The edge of a β-strand poses two chemical problems for a binder. Its backbone amides and carbonyls need hydrogen-bond partners in the proper register, and the side chains beside them, some greasy and some charged, need compatible neighbors. The target here, a peptidase S24/S26A/S26B/S26C domain-containing protein from Enterobacterales, presents such edges near both ends of its chain.

Target sequence: MDISYSCGPGSNNKDYPDIIRSISLEPDYARRVFGGRSNNVIRAINANGDSMKGTIDPEDLVFIDISVKYFDGDGVYAFTYGSTSHIKRLQMVKNTLTVISDNPAYANWSIEKEDEDQMHINGKVIINWPMRLVRFA

Starting minibinder, 67 residues: SNPNIIKITLEWAVKIDGKIVERTATFELLEKNGIESKTITLASGKKIIVTLKKIKDGIEIIIRIKN

Here is the predicted structure of the unmutated complex.
Amino acid sequence: MDISYSCGPGSNNKDYPDIIRSISLEPDYARRVFGGRSNNVIRAINANGDSMKGTIDPEDLVFIDISVKYFDGDGVYAFTYGSTSHIKRLQMVKNTLTVISDNPAYANWSIEKEDEDQMHINGKVIINWPMRLVRFA
Amino acid sequence: SNPNIIKITLEWAVKIDGKIVERTATFELLEKNGIESKTITLASGKKIIVTLKKIKDGIEIIIRIKN
């Protein structure tokens, strides 16, 4: 299974950014991780920022099911709200859609009924792989 | 296919001294605690070491740059 990679938003990478262009997985392993999803609906991006630290660390490689366009249960989603892009936990709490940062240094917030048209779900996170750059002089 | 081995091919690019260097590498990881490294030596003598490690719920990617 070949998985398409998209550049994450707004990184100020230096001369040694490691940019993964594509990932090819052995089919039996891919089926275990992604179920019956085709490669057409799976995208990989690098996480940006630390709001999900402890769950998704900065620069982790995040695999997203882009066929998910609406909230379909509690989980971690990629979405836009107004003009900004987010990877956050969404939870339905007593009929209110709550946006949760797994890093407790960040405040949770809710999407009010009058503001729901500003939110556009781009996909649901399936899994992430830790990724880190180690530089020596 | 061998269910004890995970084959992964990465295509990746790095920018070194203003030039983009593209590489493709195939890794074969044991399902249990597999680890594999590949080393690229540049004309400048710099080395890029890419390590893939099978972890409980995925694969850790570690990239080391040595002069």

All structures and binding outcomes below are predictions drawn from a modeled interface, and none is measured.

At the start, binder strand 1 pairs with the target from R21 to E26, and binder strand 5 pairs with it from P130 to V134. Every substitution is in the binder, and each design is built on and compared with the reference, the best design so far.

E31->W is predicted to destabilize the complex greatly. In the reference, this loop glutamate forms a salt bridge with target R32, whereas the tryptophan variant cannot be placed reliably on the target. The bulky ring may fit poorly in this polar neighborhood, but that is only an inference.

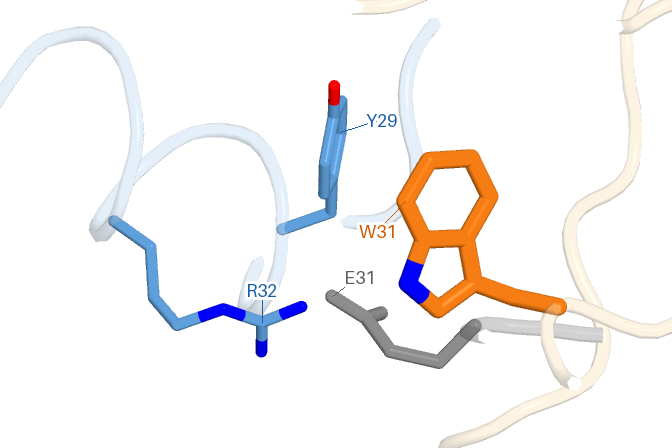
E31->W laid onto the earlier pose near target Y29 and R32, with the old side chain gray, the new one orange and target residues blue. Throughout, dashed lines are the polar contacts of just the one model drawn; the text goes by what most predictions agree on, which may be fewer bonds.

With W12->F and K15->E together, predicted binding moves sharply upward. On strand 1, the tryptophan lies against target I19, while the smaller phenylalanine meets target I20. Position 15, previously without a steady partner, gains a backbone hydrogen bond to target R135. Binder I65 also reaches R135, although binder E60 loses its salt bridge to target R132. A better-seated ring is plausible, but neither substitution can take the credit alone. Both carry forward in the new reference.

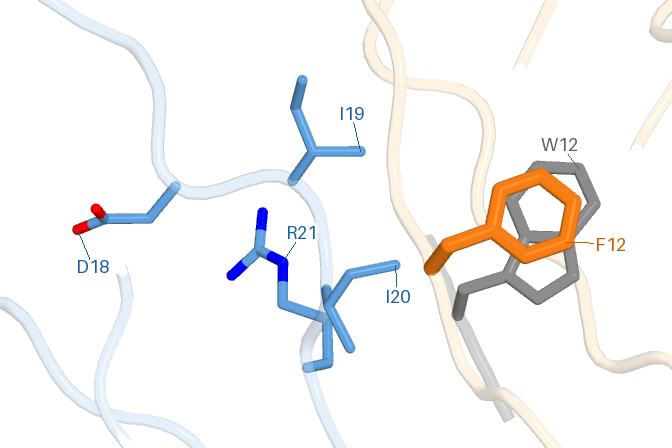
W12->F beside target D18, I19, I20 and R21.

I61->K greatly weakens modeled binding. This strand 5 isoleucine rests against target W129 and M131. Lysine keeps the backbone pairing, touches target I20 and M131, and even forms a salt bridge with target D18. However, the W129 contact disappears, binder F12 leaves target I20, and binder I65 leaves target L133. The new charge pair apparently cannot repay the disturbed hydrophobic packing.

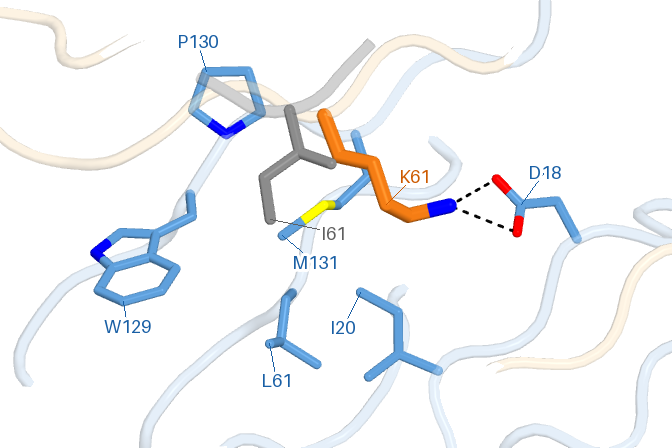
I61->K among target D18, I20, W129 and M131.

The F12->E variant is expected to bind far worse. The ring that covers target I20 gives way to a carboxylate, and no dependable bound arrangement emerges. A likely reason is the cost of stripping water from a charge beside a nonpolar side chain.

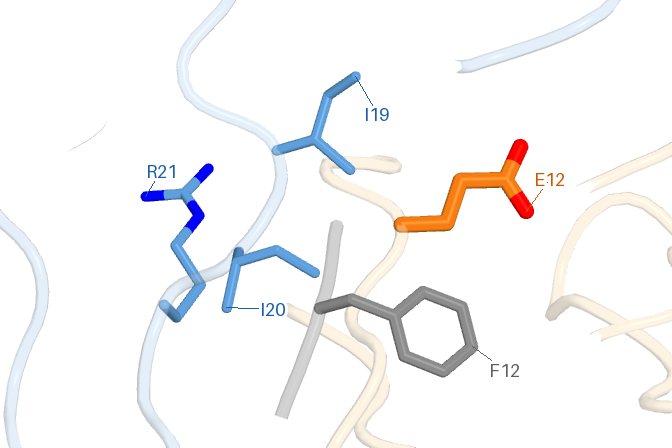
F12->E laid onto the earlier pose near target I19, I20 and R21.

The I62->S variant is predicted to bind about as tightly as the reference, which stays in place. Isoleucine lies along target R132, and serine only grazes it. Binder R64 also ceases to sit close to that like charge. Neighboring side chains on a strand point to opposite faces, which may explain why position 62 seems more forgiving than 61.

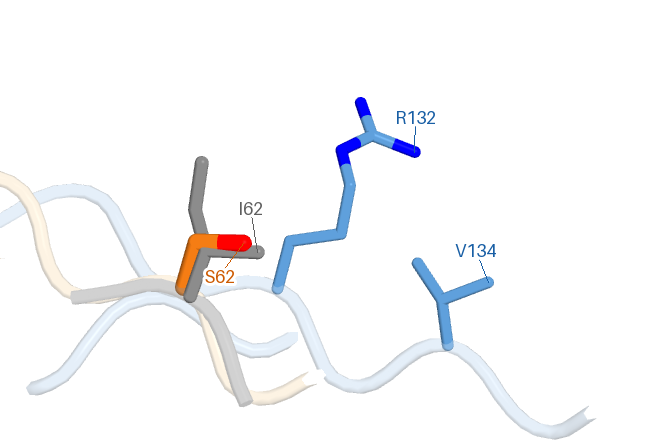
I62->S beside target R132 and V134.

Combining E15->W with I61->L destabilizes the modeled complex. Tryptophan retains the backbone hydrogen bond to target R135 and adds contact with target P17. Leucine preserves the strand pairing and the contact with target M131, but loses target W129, as lysine does. That shared loss suggests that isoleucine's shape matters, though this design does not separate the two substitutions.

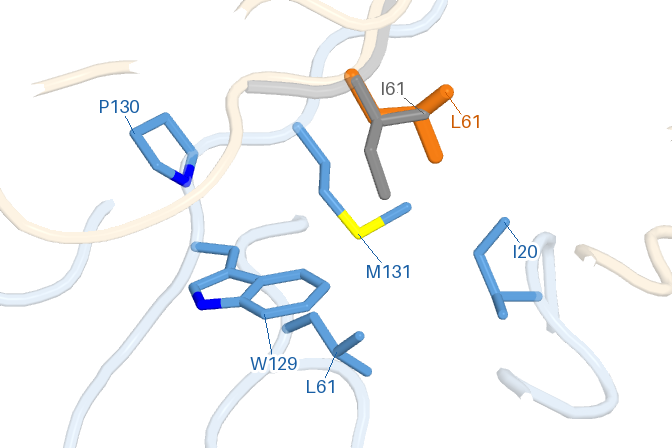
I61->L near target W129, P130 and M131.

L10->R with F12->P sends predicted binding steeply downward. The original side chains meet target I23 and I20, respectively, and the variant has no trustworthy placement. Arginine brings charge to a greasy contact, while proline removes both the ring and a backbone NH. Either could unsettle strand 1.

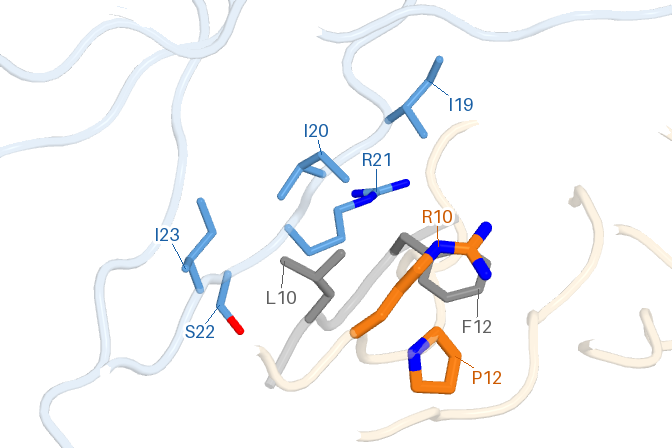
L10->R and F12->P laid onto the earlier pose along target I19 to I23.

K66->H strengthens computed binding. Near the end of strand 5, lysine touches target F136 in the starting design but has no lasting contact in the current reference. Histidine settles against F136, probably because a flat, less flexible side chain suits the aromatic surface. This design becomes the reference.

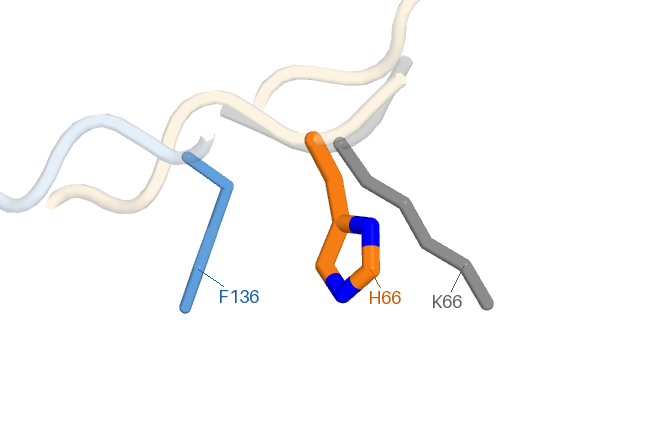
K66->H beside target F136.

For F12->D, the model indicates far worse binding. Phenylalanine is no longer there to cover target I20, and the binder's position becomes uncertain. Aspartate thus behaves like glutamate, supporting the inference that this site favors a nonpolar group over an acid of either length.

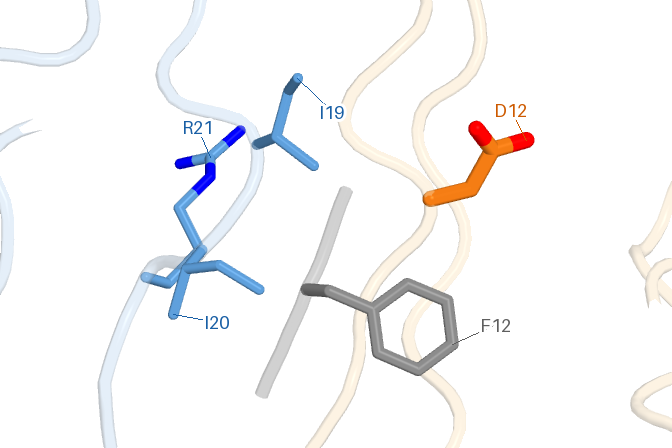
F12->D laid onto the earlier pose near target I19, I20 and R21.

A design carrying I20->D and E60->F is expected to hold the target about as tightly as the reference. Binder I20, on strand 2, only brushes target R21, whereas aspartate forms a salt bridge with it. On strand 5, phenylalanine extends position 60's contact from target P130 to M131 and R132, while binder I62 loses R132. Added contacts need not bring a net gain, and neither substitution is kept.

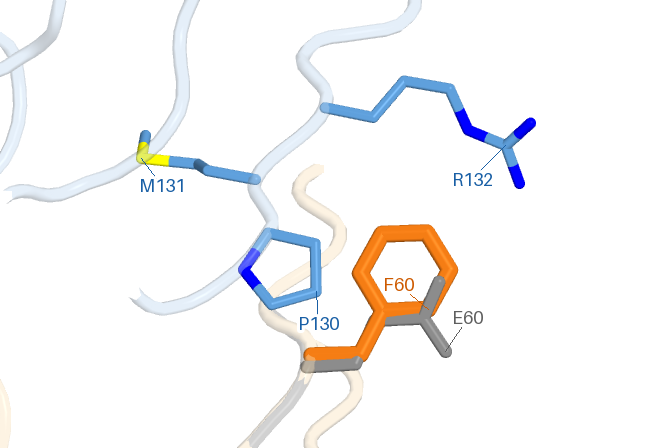
E60->F beside target P130, M131 and R132.

H66->Y leaves the predicted stability of the complex essentially unchanged. Both rings lie against target F136, so ring packing may matter more than any chemistry peculiar to histidine. The reference retains H66.

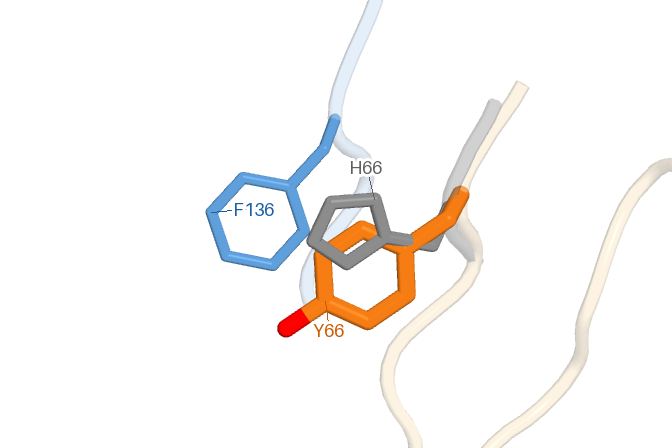
H66->Y beside target F136.

With T9->L, computed binding falls a long way. Threonine on strand 1 pairs through its backbone with target S24. The variant docks differently, with leucine pairing with target V134 and touching F136, on the edge formerly held by strand 5. Threonine's β-branched shape favors strands and may help maintain the original arrangement, though the contacts do not establish the cause.

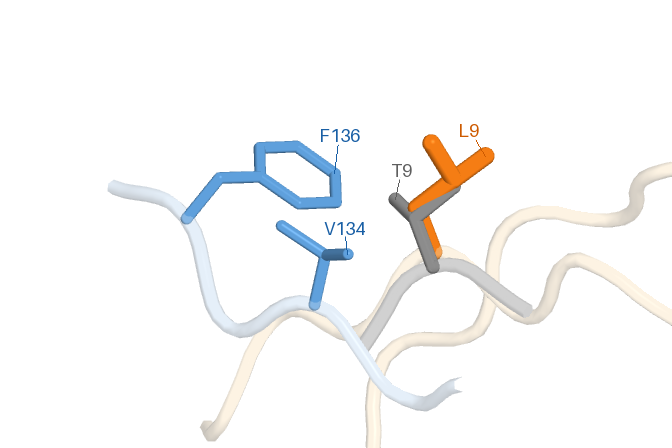
T9->L near target V134 and F136, with the old binder laid onto the new pose.

E11->H plus A13->I leaves modeled binding much as it is. Both strand 1 positions still touch target R21 and keep their backbone bonds, position 11 with target R21 and S22 and position 13 with target I19. Glutamate's extra hydrogen bond to S22 disappears, suggesting that the backbone does most of the work here. The pair is not carried forward.

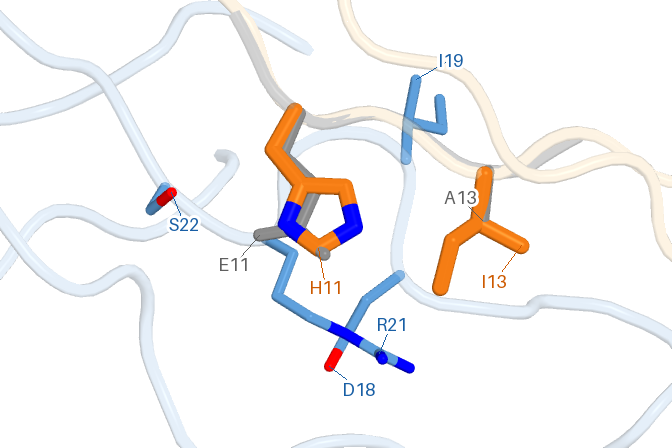
E11->H and A13->I near target D18, I19, R21 and S22.

The E15->P variant binds no differently to speak of in the model, so E15 stays. The backbone hydrogen bond to target R135 survives, and proline adds contact with target P17. Glutamate's charge therefore appears dispensable.

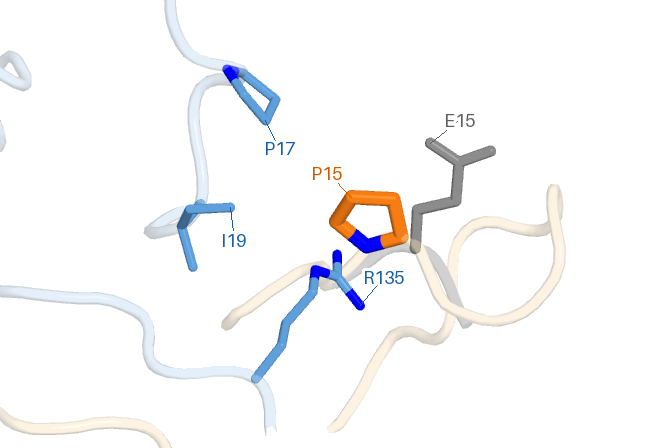
E15->P among target P17, I19 and R135.

E31->D gives a predicted affinity close to that of the reference and is not adopted. The shorter acid still forms the salt bridge with target R32, perhaps because the loop and the long arginine can absorb the difference in reach.

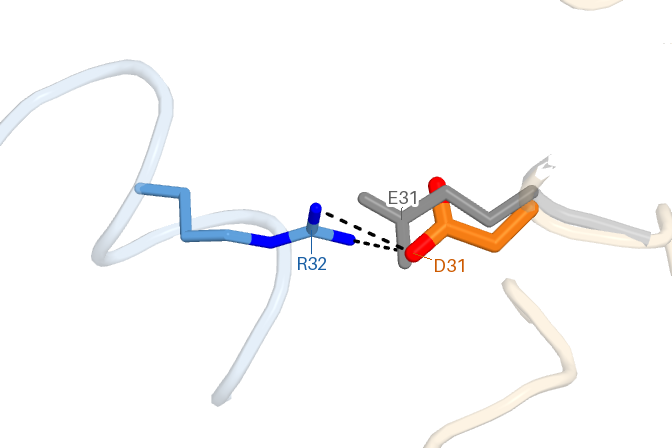
E31->D beside target R32.

Pairing E31->R with I55->V leaves the modeled complex about as stable as before. Arginine sits near the like charge of target R32 but finds a new salt bridge with target E26. On strand 4, valine preserves isoleucine's contact with target P130. Neither is kept, but the tolerated charge reversal suggests that losing the R32 bridge does not by itself explain the tryptophan result.

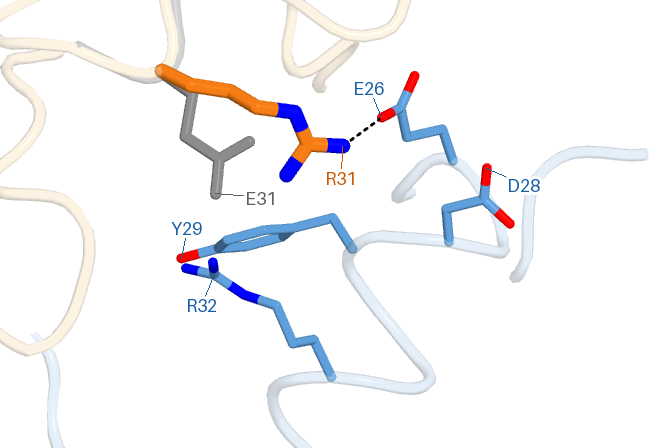
E31->R among target E26, D28, Y29 and R32.

I6->E severely weakens predicted binding. Isoleucine, early in strand 1, leans on target Y29, and the glutamate variant yields no reliable complex. As at position 12, an acid is probably a poor replacement for a hydrophobic contact.

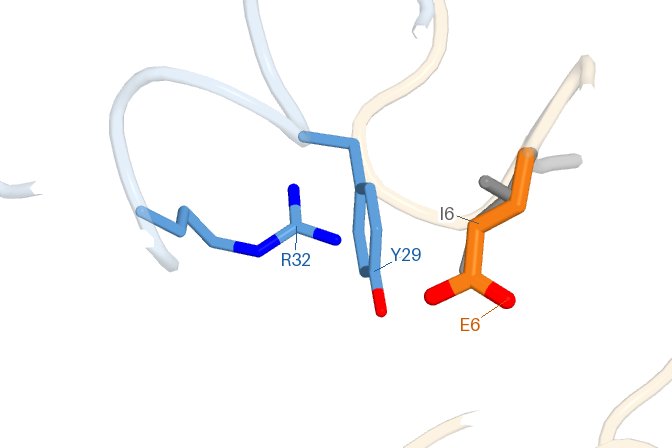
I6->E laid onto the earlier pose near target Y29 and R32.

With T9->E and N67->L, the design is computed to bind far worse. The binder again docks differently, and position 9 trades target S24 for backbone pairing with V134 and contact with F136. The terminal asparagine's hydrogen bond to the backbone of target A137 is lost, and leucine merely skims target R32. The resemblance to T9->L points toward the loss of threonine, although N67->L may contribute.

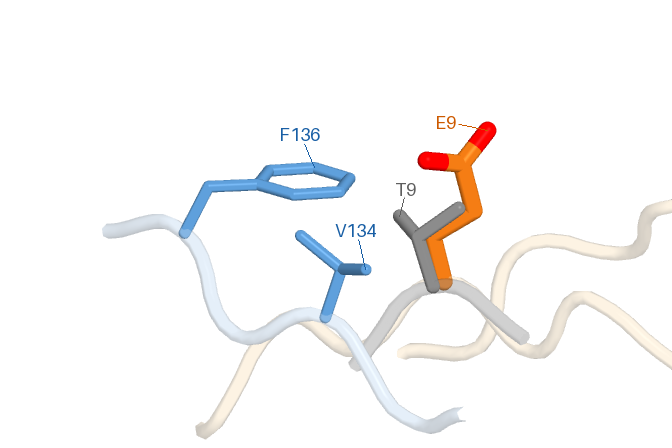
T9->E near target V134 and F136, with the old binder laid onto the new pose.

The variant with K7->P and R64->E is predicted to bind about as tightly as the reference. Proline gives up lysine's salt bridge to target D2 but touches target E26 and keeps the backbone bond to it, presumably through its carbonyl. Glutamate at 64 lies against target F136 as arginine does. Binder I61 loses target W129, so that loss is not always costly. Neither substitution is retained.

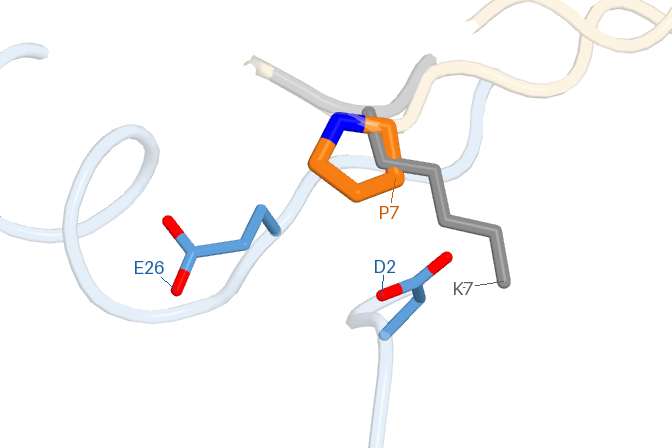
K7->P near target D2 and E26.

The best design overall carries W12->F, K15->E and K66->H, and is predicted to bind far better than the start, with a confidently modeled interface.

Final sequence: SNPNIIKITLEFAVEIDGKIVERTATFELLEKNGIESKTITLASGKKIIVTLKKIKDGIEIIIRIHN

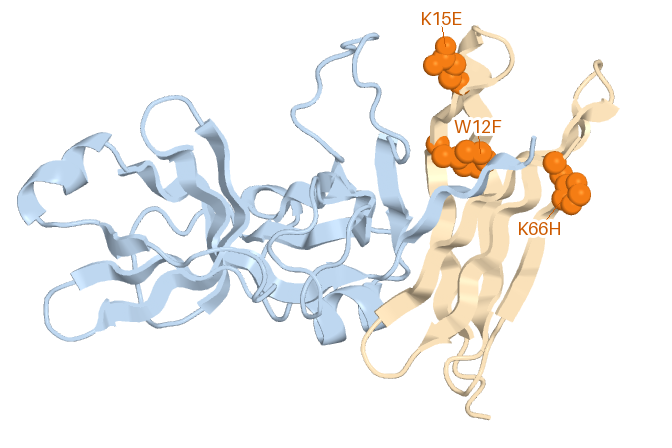
The final complex, with the target pale blue, the binder pale orange and the side chains from W12->F, K15->E and K66->H as orange spheres.

The predictions favor a binder that pairs with both target edges and supports that pairing with nonpolar side chains. On strand 1, binder I6, L10 and F12 meet target Y29, I23 and I20, with threonine preferred at 9. On strand 5, they favor isoleucine at 61, against target W129 and M131, and a ring at 66, against target F136. Binder I8, I59, I63 and I65 also make hydrophobic contacts, though no substitution tests them. Position 31 accepts either charge when a salt-bridge partner is within reach, and binder positions 7, 11, 13, 15, 20, 55, 60, 62 and 64 show some latitude. The predictions argue against acids at 6 or 12, lysine at 61, tryptophan at 31, leucine or probably glutamate at 9, and arginine at 10 combined with proline at 12.